# Shaping a nanobody against a DUF6455 protein

The target, a DUF6455 domain-containing protein from Alphaproteobacteria: MRWIDRLNERAELMGRMMETIGALNAAPHGMLAASELRLAAHRCLNCRQAEECLSWLDTHAGGADAAPDLCPNAALFADWKTRL

The starting nanobody (VHH): QVQLVESGGGSVQAGGSLRLSCAASGYTALIANMAWFRQAPGKGDERVAVIALIFDATNYADSVKGRFTISQDNAKNTVYLQMNSLKPEDTALYYCASLSLGSPPDDYDNWGQGTQVTVSS

Here is the predicted structure of the unmutated complex.
Amino acid sequence: MRWIDRLNERAELMGRMMETIGALNAAPHGMLAASELRLAAHRCLNCRQAEECLSWLDTHAGGADAAPDLCPNAALFADWKTRL
Amino acid sequence: QVQLVESGGGSVQAGGSLRLSCAASGYTALIANMAWFRQAPGKGDERVAVIALIFDATNYADSVKGRFTISQDNAKNTVYLQMNSLKPEDTALYYCASLSLGSPPDDYDNWGQGTQVTVSS
Repeated sequence: MRWIDRLNERAELMGRMMETIGALNAAPHGMLAASELRLAAHRCLNCRQAEECLSWLDTHAGGADAAPDLCPNAALFADWKTRL
Repeated sequence: QVQLVESGGGSVQAGGSLRLSCAASGYTALIANMAWFRQAPGKGDERVAVIALIFDATNYADSVKGRFTISQDNAKNTVYLQMNSLKPEDTALYYCASLSLGSPPDDYDNWGQGTQVTVSS
């Protein structure tokens, strides 16, 4: 698997998590906000629980109030949602 | 929701350079990656360059590696394709595409109209 394909797969999981928990529209915008998004993406890239993440997402397609404890971005996404 | 507009195409002699731009507008903060494709007459589409915007990571088709460079200017919501050492076989319609954050890889969901690049010998 090419390195770029792995990056895109993890961006997919992160985006699905953000949508599922209602954080997608709370994501920071613009150049300054991009650092938090890059941080979240790198945590997701380094996450060793991608299979568990995918399984959780598949069973929560209808939505959830918060990310599961397995998600390295759970606290960050919760913080973003307080900014709505 | 995202609109993509390419520019910078034109005619150039072999060995020359061009810089293409792909300007994104609309709700652009959630684009996971952008790619440049080209279509030459009688050939299928080829993805020549891709940038994973969040990671600032790039990949190239073997046919253009070392000659083309994809880059981003996040403040302008624009991705560039710097094309150096152009060859007649690079003649094609070049168009950009974007992949929304959360979409399956390679399932590009926004496409530009394209800009023509013609390289004469």

The site was mostly helical, with one stretch of the target running from Ile4 to Met18 and another from Leu37 to Leu45. The nanobody's CDR2 loop reached both, CDR3 lay along the first, and CDR1 sat near the target's Leu24 and His29. Numbering is sequential along each chain, with no antibody scheme applied.

All structures and outcomes here were computed by a predictive model, and real binding may differ. Each trial made substitutions in the parent, the best nanobody up to that point.

## CDR3 and CDR2 along the helices

Trial 1 changed leucine 101, which lay against the target's Ala11, Met14, Gly15 and Met18, to glutamine. The variant underperformed in silico and could not be placed reliably on the target. A polar amide was probably a poor partner for this nonpolar patch.

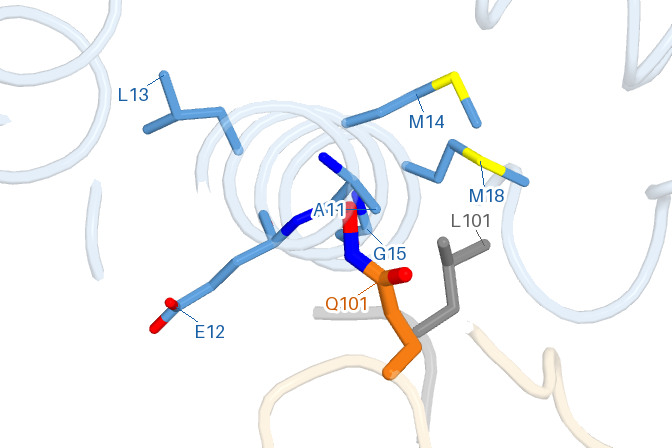
Leucine 101 to glutamine near target Ala11, Met14, Gly15 and Met18, with the old side chain gray, the new one orange and target residues blue. Dashes in these pictures mark polar contacts in a single prediction; the text goes by what most predictions agree on, which may be fewer bonds.

Trial 2 took leucine 53, whose backbone hydrogen-bonded to the target's Arg38, to phenylalanine. No real change was predicted, and the parent stayed. The ring reached target Leu32, and the binder's Arg47 and Asp56 formed salt bridges with target Asp5 and Arg38, respectively. However, binder Ile54 lost its backbone hydrogen bond to Arg38, so gains and losses may have cancelled.

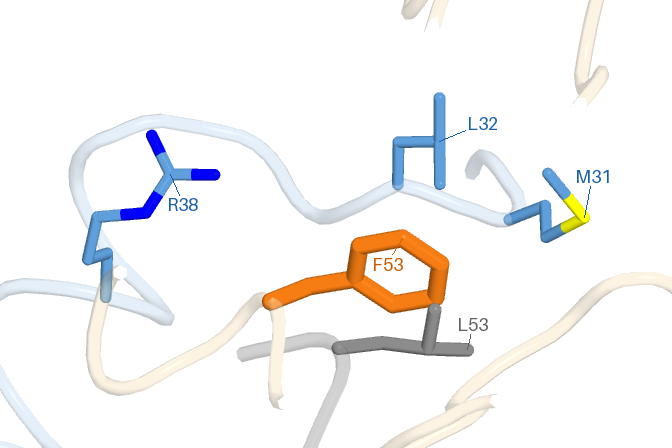
Leucine 53 to phenylalanine, with target Met31, Leu32 and Arg38.

Trial 3 combined aspartate 56 to isoleucine with threonine 58 to lysine. The old residues only grazed the target's Arg38 and Ile4, respectively. The pair performed about as well as the parent and was not kept. Its pose was too uncertain to explain why.

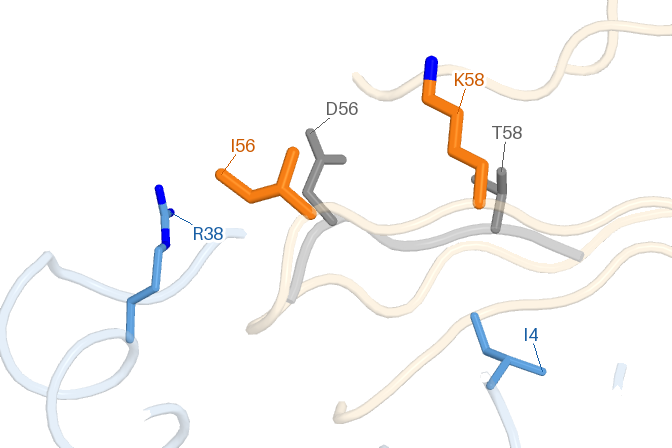
Aspartate 56 to isoleucine and threonine 58 to lysine, with target Ile4 and Arg38.

In trial 4, aspartate 56, at the edge of target Arg38, went to glutamate, and leucine 101, on the Met14 and Met18 patch, to arginine. Together they were expected to hurt, and no dependable pose emerged. A charge on that greasy surface was the likelier cause, in keeping with the glutamine result.

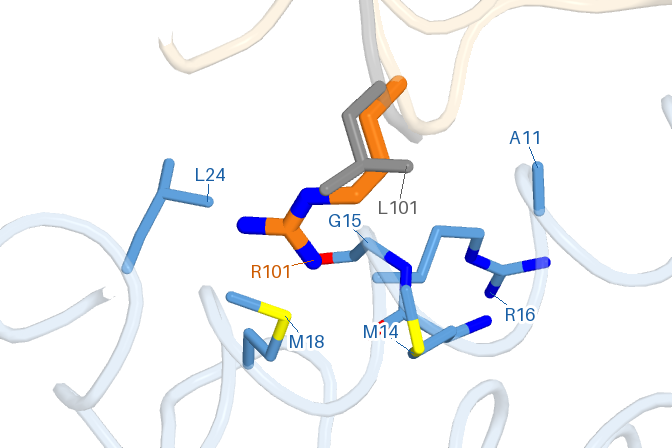
Leucine 101 to arginine, laid onto the parent's pose near target Ala11, Met14, Gly15 and Met18.

## The rim and the Leu7 surface

Trial 5 changed leucine 30 to glycine and proline 105 to valine, residues that had rested on the target's Leu24 and Asn8, respectively. The parent outperformed this variant in silico, and the new binding mode was unclear. Either lost packing at 30 or a branched side chain at 105 could have been responsible.

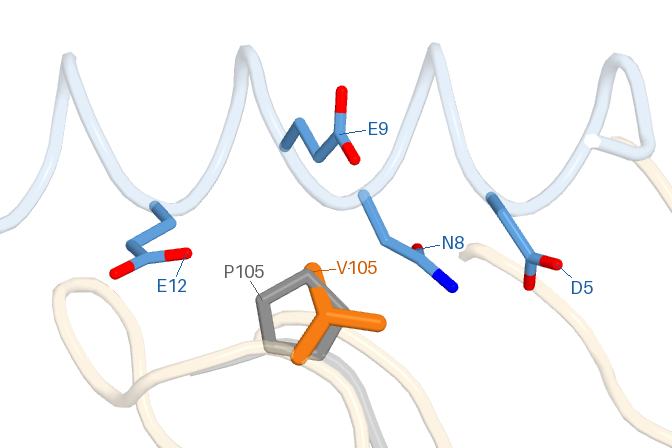
Proline 105 to valine, with target Asp5, Asn8, Glu9 and Glu12.

Trial 6 paired phenylalanine 55 to tyrosine with glycine 102 to tyrosine. Phe55 sat against the target's Leu7, Ala41 and Leu45, while Gly102 skimmed Ala11, Glu12, Gly15 and Arg16. The combination was expected to hurt, and the model settled on no trustworthy complex. A hydroxyl may have been unwelcome among the leucines, or a ring too large so near the helix.

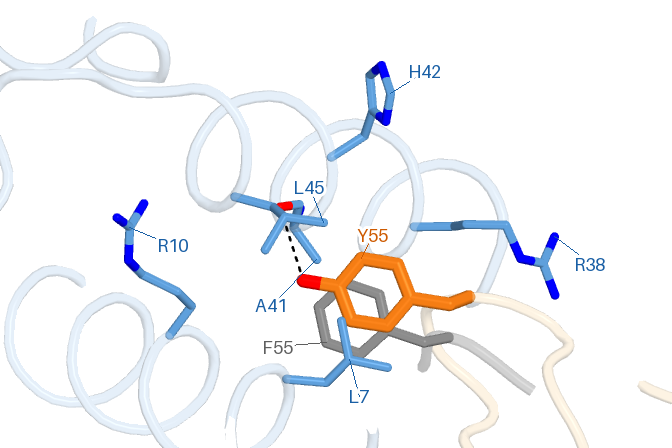
Phenylalanine 55 to tyrosine, with target Leu7, Ala41, His42 and Leu45.

Trial 7 changed alanine 52, in faint contact with the target's Ile4 and Asn8, to leucine. This outperformed the parent in silico and replaced it. Leu52 nestled against target Ile4, Leu7 and Asn8, probably filling space that a methyl group had left empty. The gain came even though binder Ile54 lost its backbone hydrogen bond to target Arg38.

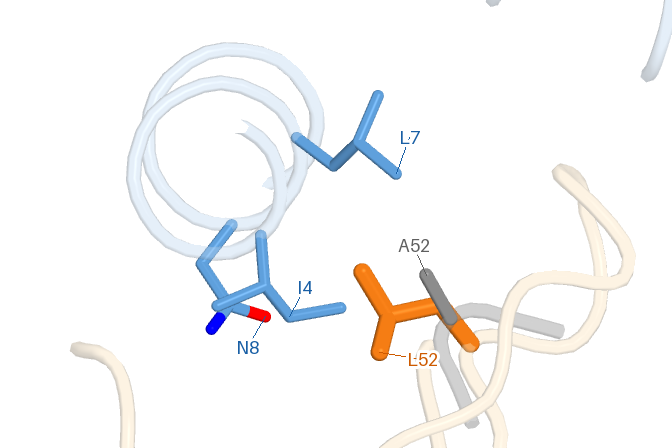
Alanine 52 to leucine, with target Ile4, Leu7 and Asn8.

Trial 8 took leucine 30, now against the target's His29, to tyrosine, and proline 105, still on Asn8, to isoleucine. The result underperformed in silico, with no reliable placement. Both side chains had grown, so crowding at either position was plausible.

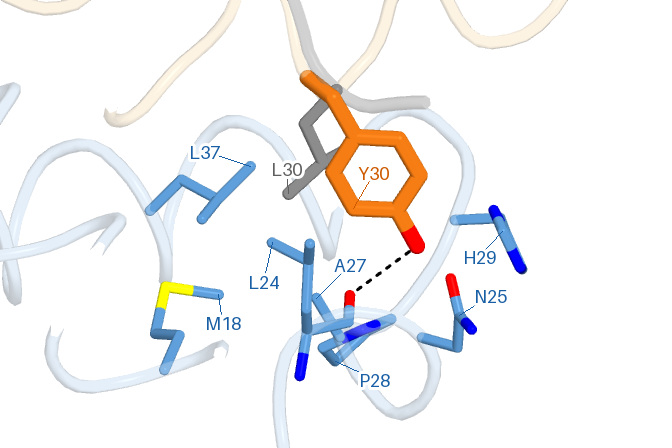
Leucine 30 to tyrosine, with target Leu24, Ala27, Pro28 and His29.

Trial 9 changed asparagine 33, which brushed target Asn8, to serine, and leucine 52, on Ile4, Leu7 and Asn8, to methionine. The prediction was essentially unchanged, so the parent remained. Ser33 made no lasting contact, while Met52 covered the same residues as leucine. That surface apparently accepted another nonpolar side chain of similar size.

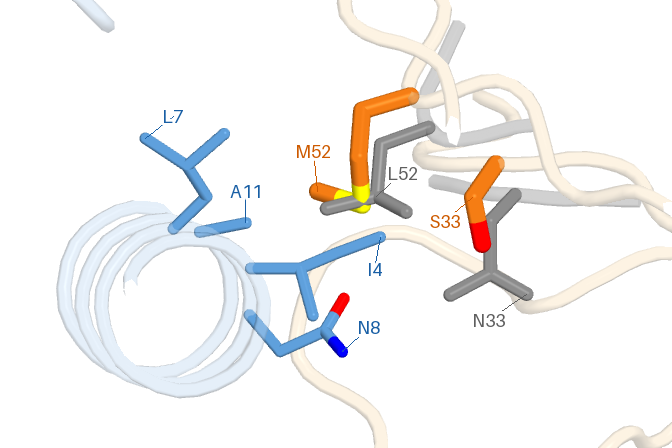
Leucine 52 to methionine and asparagine 33 to serine, with target Ile4, Leu7, Asn8 and Ala11.

Trial 10 combined asparagine 33 to leucine, beside target Asn8, with phenylalanine 55 to tyrosine, where the ring met Leu7, Ala41, His42 and Leu45. These substitutions were expected to hurt. Leu33 hardly engaged Asn8. Tyr55 hydrogen-bonded to the backbone of Ala41 but no longer lay against His42, and binder Ala57 picked up target Trp3. The new bond may not have repaid the cost of burying a hydroxyl, though Leu33 could also have been at fault.

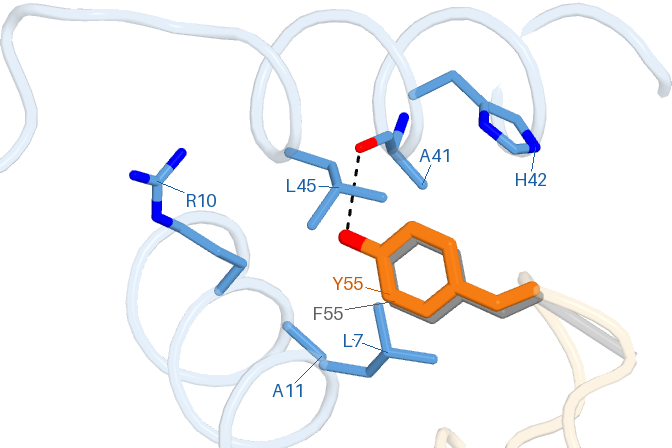
Phenylalanine 55 to tyrosine, with target Leu7, Ala41, His42 and Leu45.

Trial 11 made one substitution, proline 105 to serine, at the contact with target Asn8. In silico, it underperformed. Ser105 still lay against Asn8, and binder Ala57 again reached target Trp3, so the contacts offered no clear explanation. A polar side chain may have suited the spot less well.

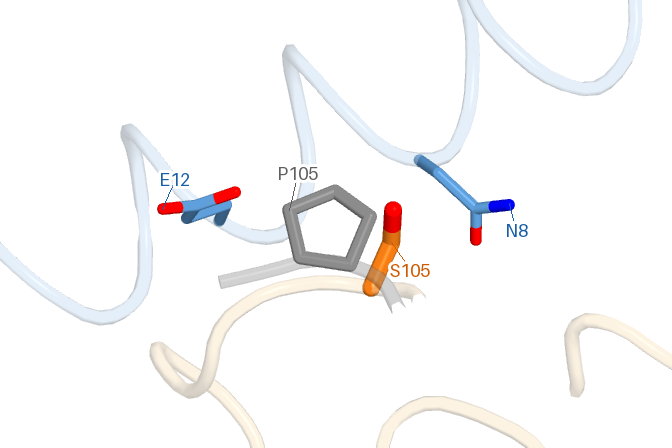
Proline 105 to serine, with target Asn8 and Glu12.

Trial 12 changed leucine 30, on target His29, to phenylalanine, and leucine 52, on Ile4, Leu7 and Asn8, to arginine. The pair was expected to hurt badly, and the complex could not be modelled with confidence. Forcing a charge against Ile4 and Leu7 was a likely cause, although the ring at 30 was never tested alone.

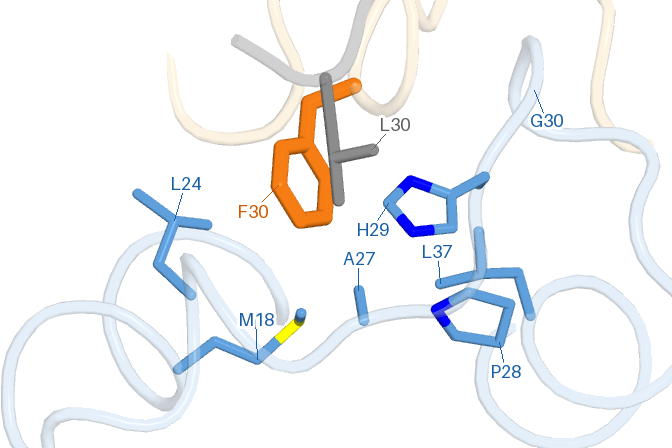
Leucine 30 to phenylalanine, with target Leu24, Ala27, Pro28 and His29.

## The Leu37 and Ala41 surface

Trial 13 changed both isoleucine 31 and isoleucine 54 to leucine. Ile31 had leaned on the target's Met31, and Ile54 on Leu37 and Ala41. The variant outperformed the parent by a wide margin in silico and was carried forward. Leu31 had no persistent target contact, and Leu54 kept the same partners, so the contacts did not explain the gain. Moving the branch point away from the backbone may have eased the fit of either loop.

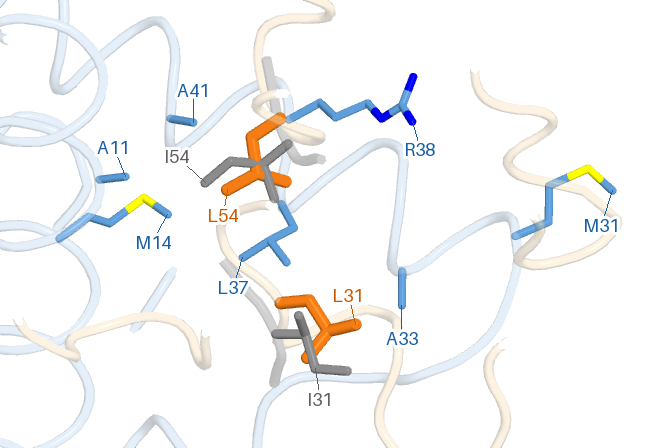
Isoleucines 31 and 54 to leucine, with target Met31, Leu37, Arg38 and Ala41.

Trial 14 shortened leucine 54, the partner of target Leu37 and Ala41, to alanine. This was expected to hurt. Ala54 made a backbone hydrogen bond to target Arg38 but gave up the packing, suggesting that nonpolar bulk was worth more here than that bond.

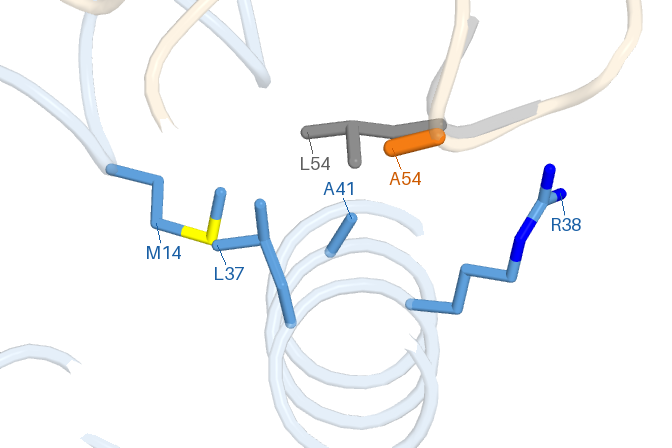
Leucine 54 to alanine, with target Met14, Leu37, Arg38 and Ala41.

## The edges of CDR1 and CDR3, and their neighbors

Trial 15 changed alanine 29, which had no regular target contact, to glycine, and glycine 102, close over target Ala11, Glu12, Gly15 and Arg16, to glutamate. The variant underperformed severely in silico. Gly29 stayed off the target, while Glu102 pressed against Gly15 and the like-charged Glu19. Binder Leu101 lost target Met18, although Ala57 gained Trp3. Repulsion and disturbed packing probably contributed, but a looser CDR1 could not be excluded.

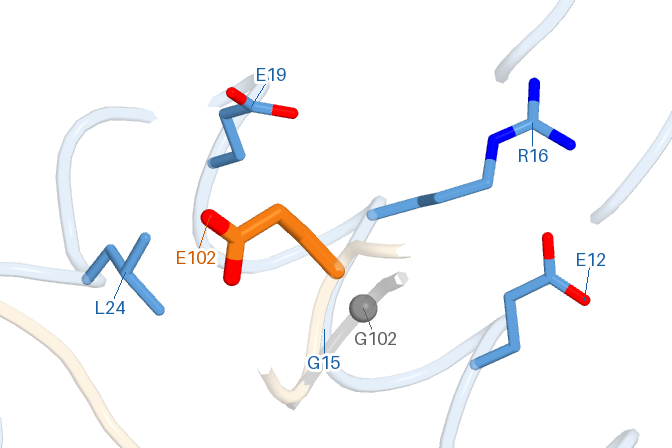
Glycine 102 to glutamate, with target Glu12, Gly15, Arg16 and Glu19.

Trial 16 took tyrosine 27, lightly touching target His29, to threonine, and leucine 54, on Leu37 and Ala41, back to isoleucine. The parent came out ahead in silico. Thr27 lost touch with the target, while Ile54 kept both partners and regained the backbone hydrogen bond to Arg38. This fitted a preference for leucine at 54, though losing Tyr27 may also have mattered.

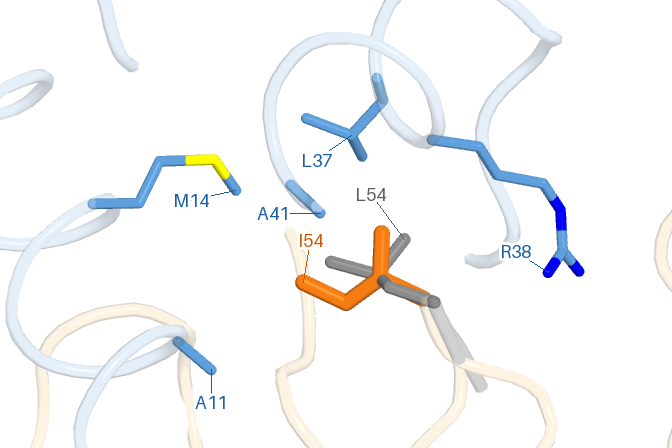
Leucine 54 to isoleucine, with target Leu37, Arg38 and Ala41.

Trial 17 changed serine 103, which grazed target Glu12, to glycine, and proline 105, on target Asn8, to alanine. The pair was expected to help and was kept. Both positions retained their contacts, and binder Leu101 now also reached target Leu37. Smaller, less constrained residues may have let CDR3 settle further into the site, but neither substitution could be credited alone.

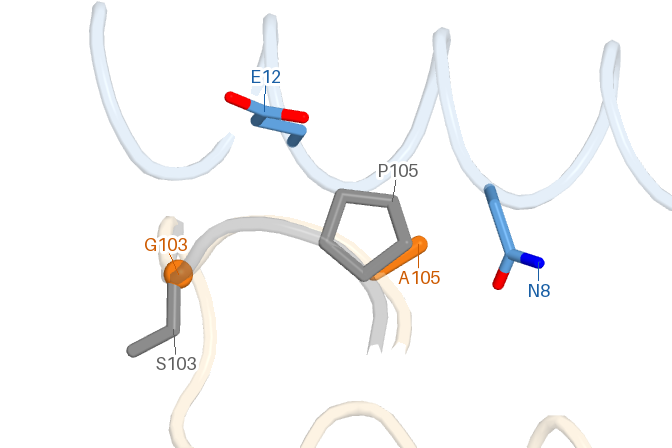
Proline 105 to alanine and serine 103 to glycine, with target Asn8 and Glu12.

## The whole interface

The best design overall came from trial 17: QVQLVESGGGSVQAGGSLRLSCAASGYTALLANMAWFRQAPGKGDERVAVILLLFDATNYADSVKGRFTISQDNAKNTVYLQMNSLKPEDTALYYCASLSLGGPADDYDNWGQGTQVTVSS

It carried leucines at 31, 52 and 54, glycine at 103 and alanine at 105. In silico it far outperformed the starting nanobody, with moderate confidence in the modelled interface.

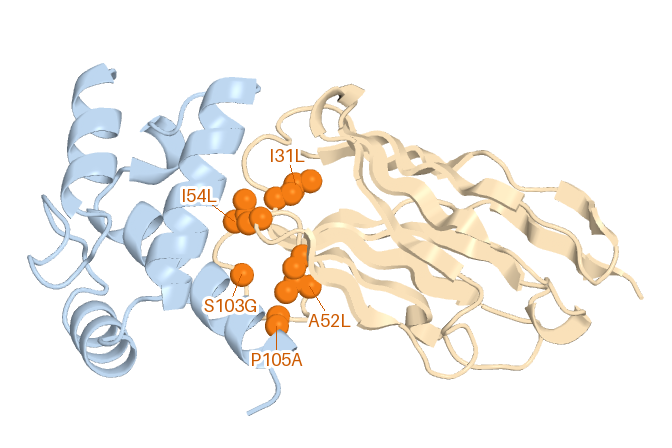
The final complex, with the target pale blue, the binder pale orange and side chains that differ from the start as orange spheres.

The predictions favored a largely nonpolar interface carried by binder positions 52, 54, 55 and 101. They preferred leucine or possibly methionine at 52 against target Ile4 and Leu7, leucine at 54 against Leu37 and Ala41, phenylalanine at 55 between Leu7 and Leu45, and leucine at 101 over Ala11, Met14 and Met18. Hydrogen bonds from binder Asn33 to target Asn8, and from the Leu53 backbone to target Arg38, accompanied this core. In CDR3 they favored small residues: glycine at 102, and glycine at 103 together with alanine at 105.

The predictions argued against polar or charged side chains at 101, alanine at 52 or 54, and serine at 105. Less certainly, since these were tested only in pairs, they discouraged arginine at 52, tyrosine at 55, bulk or negative charge at 102, branched residues at 105, and glycine or aromatics at 30. An added hydrogen bond or salt bridge was no guarantee of improvement, and well-fitted nonpolar packing was the better guide to predicted binding.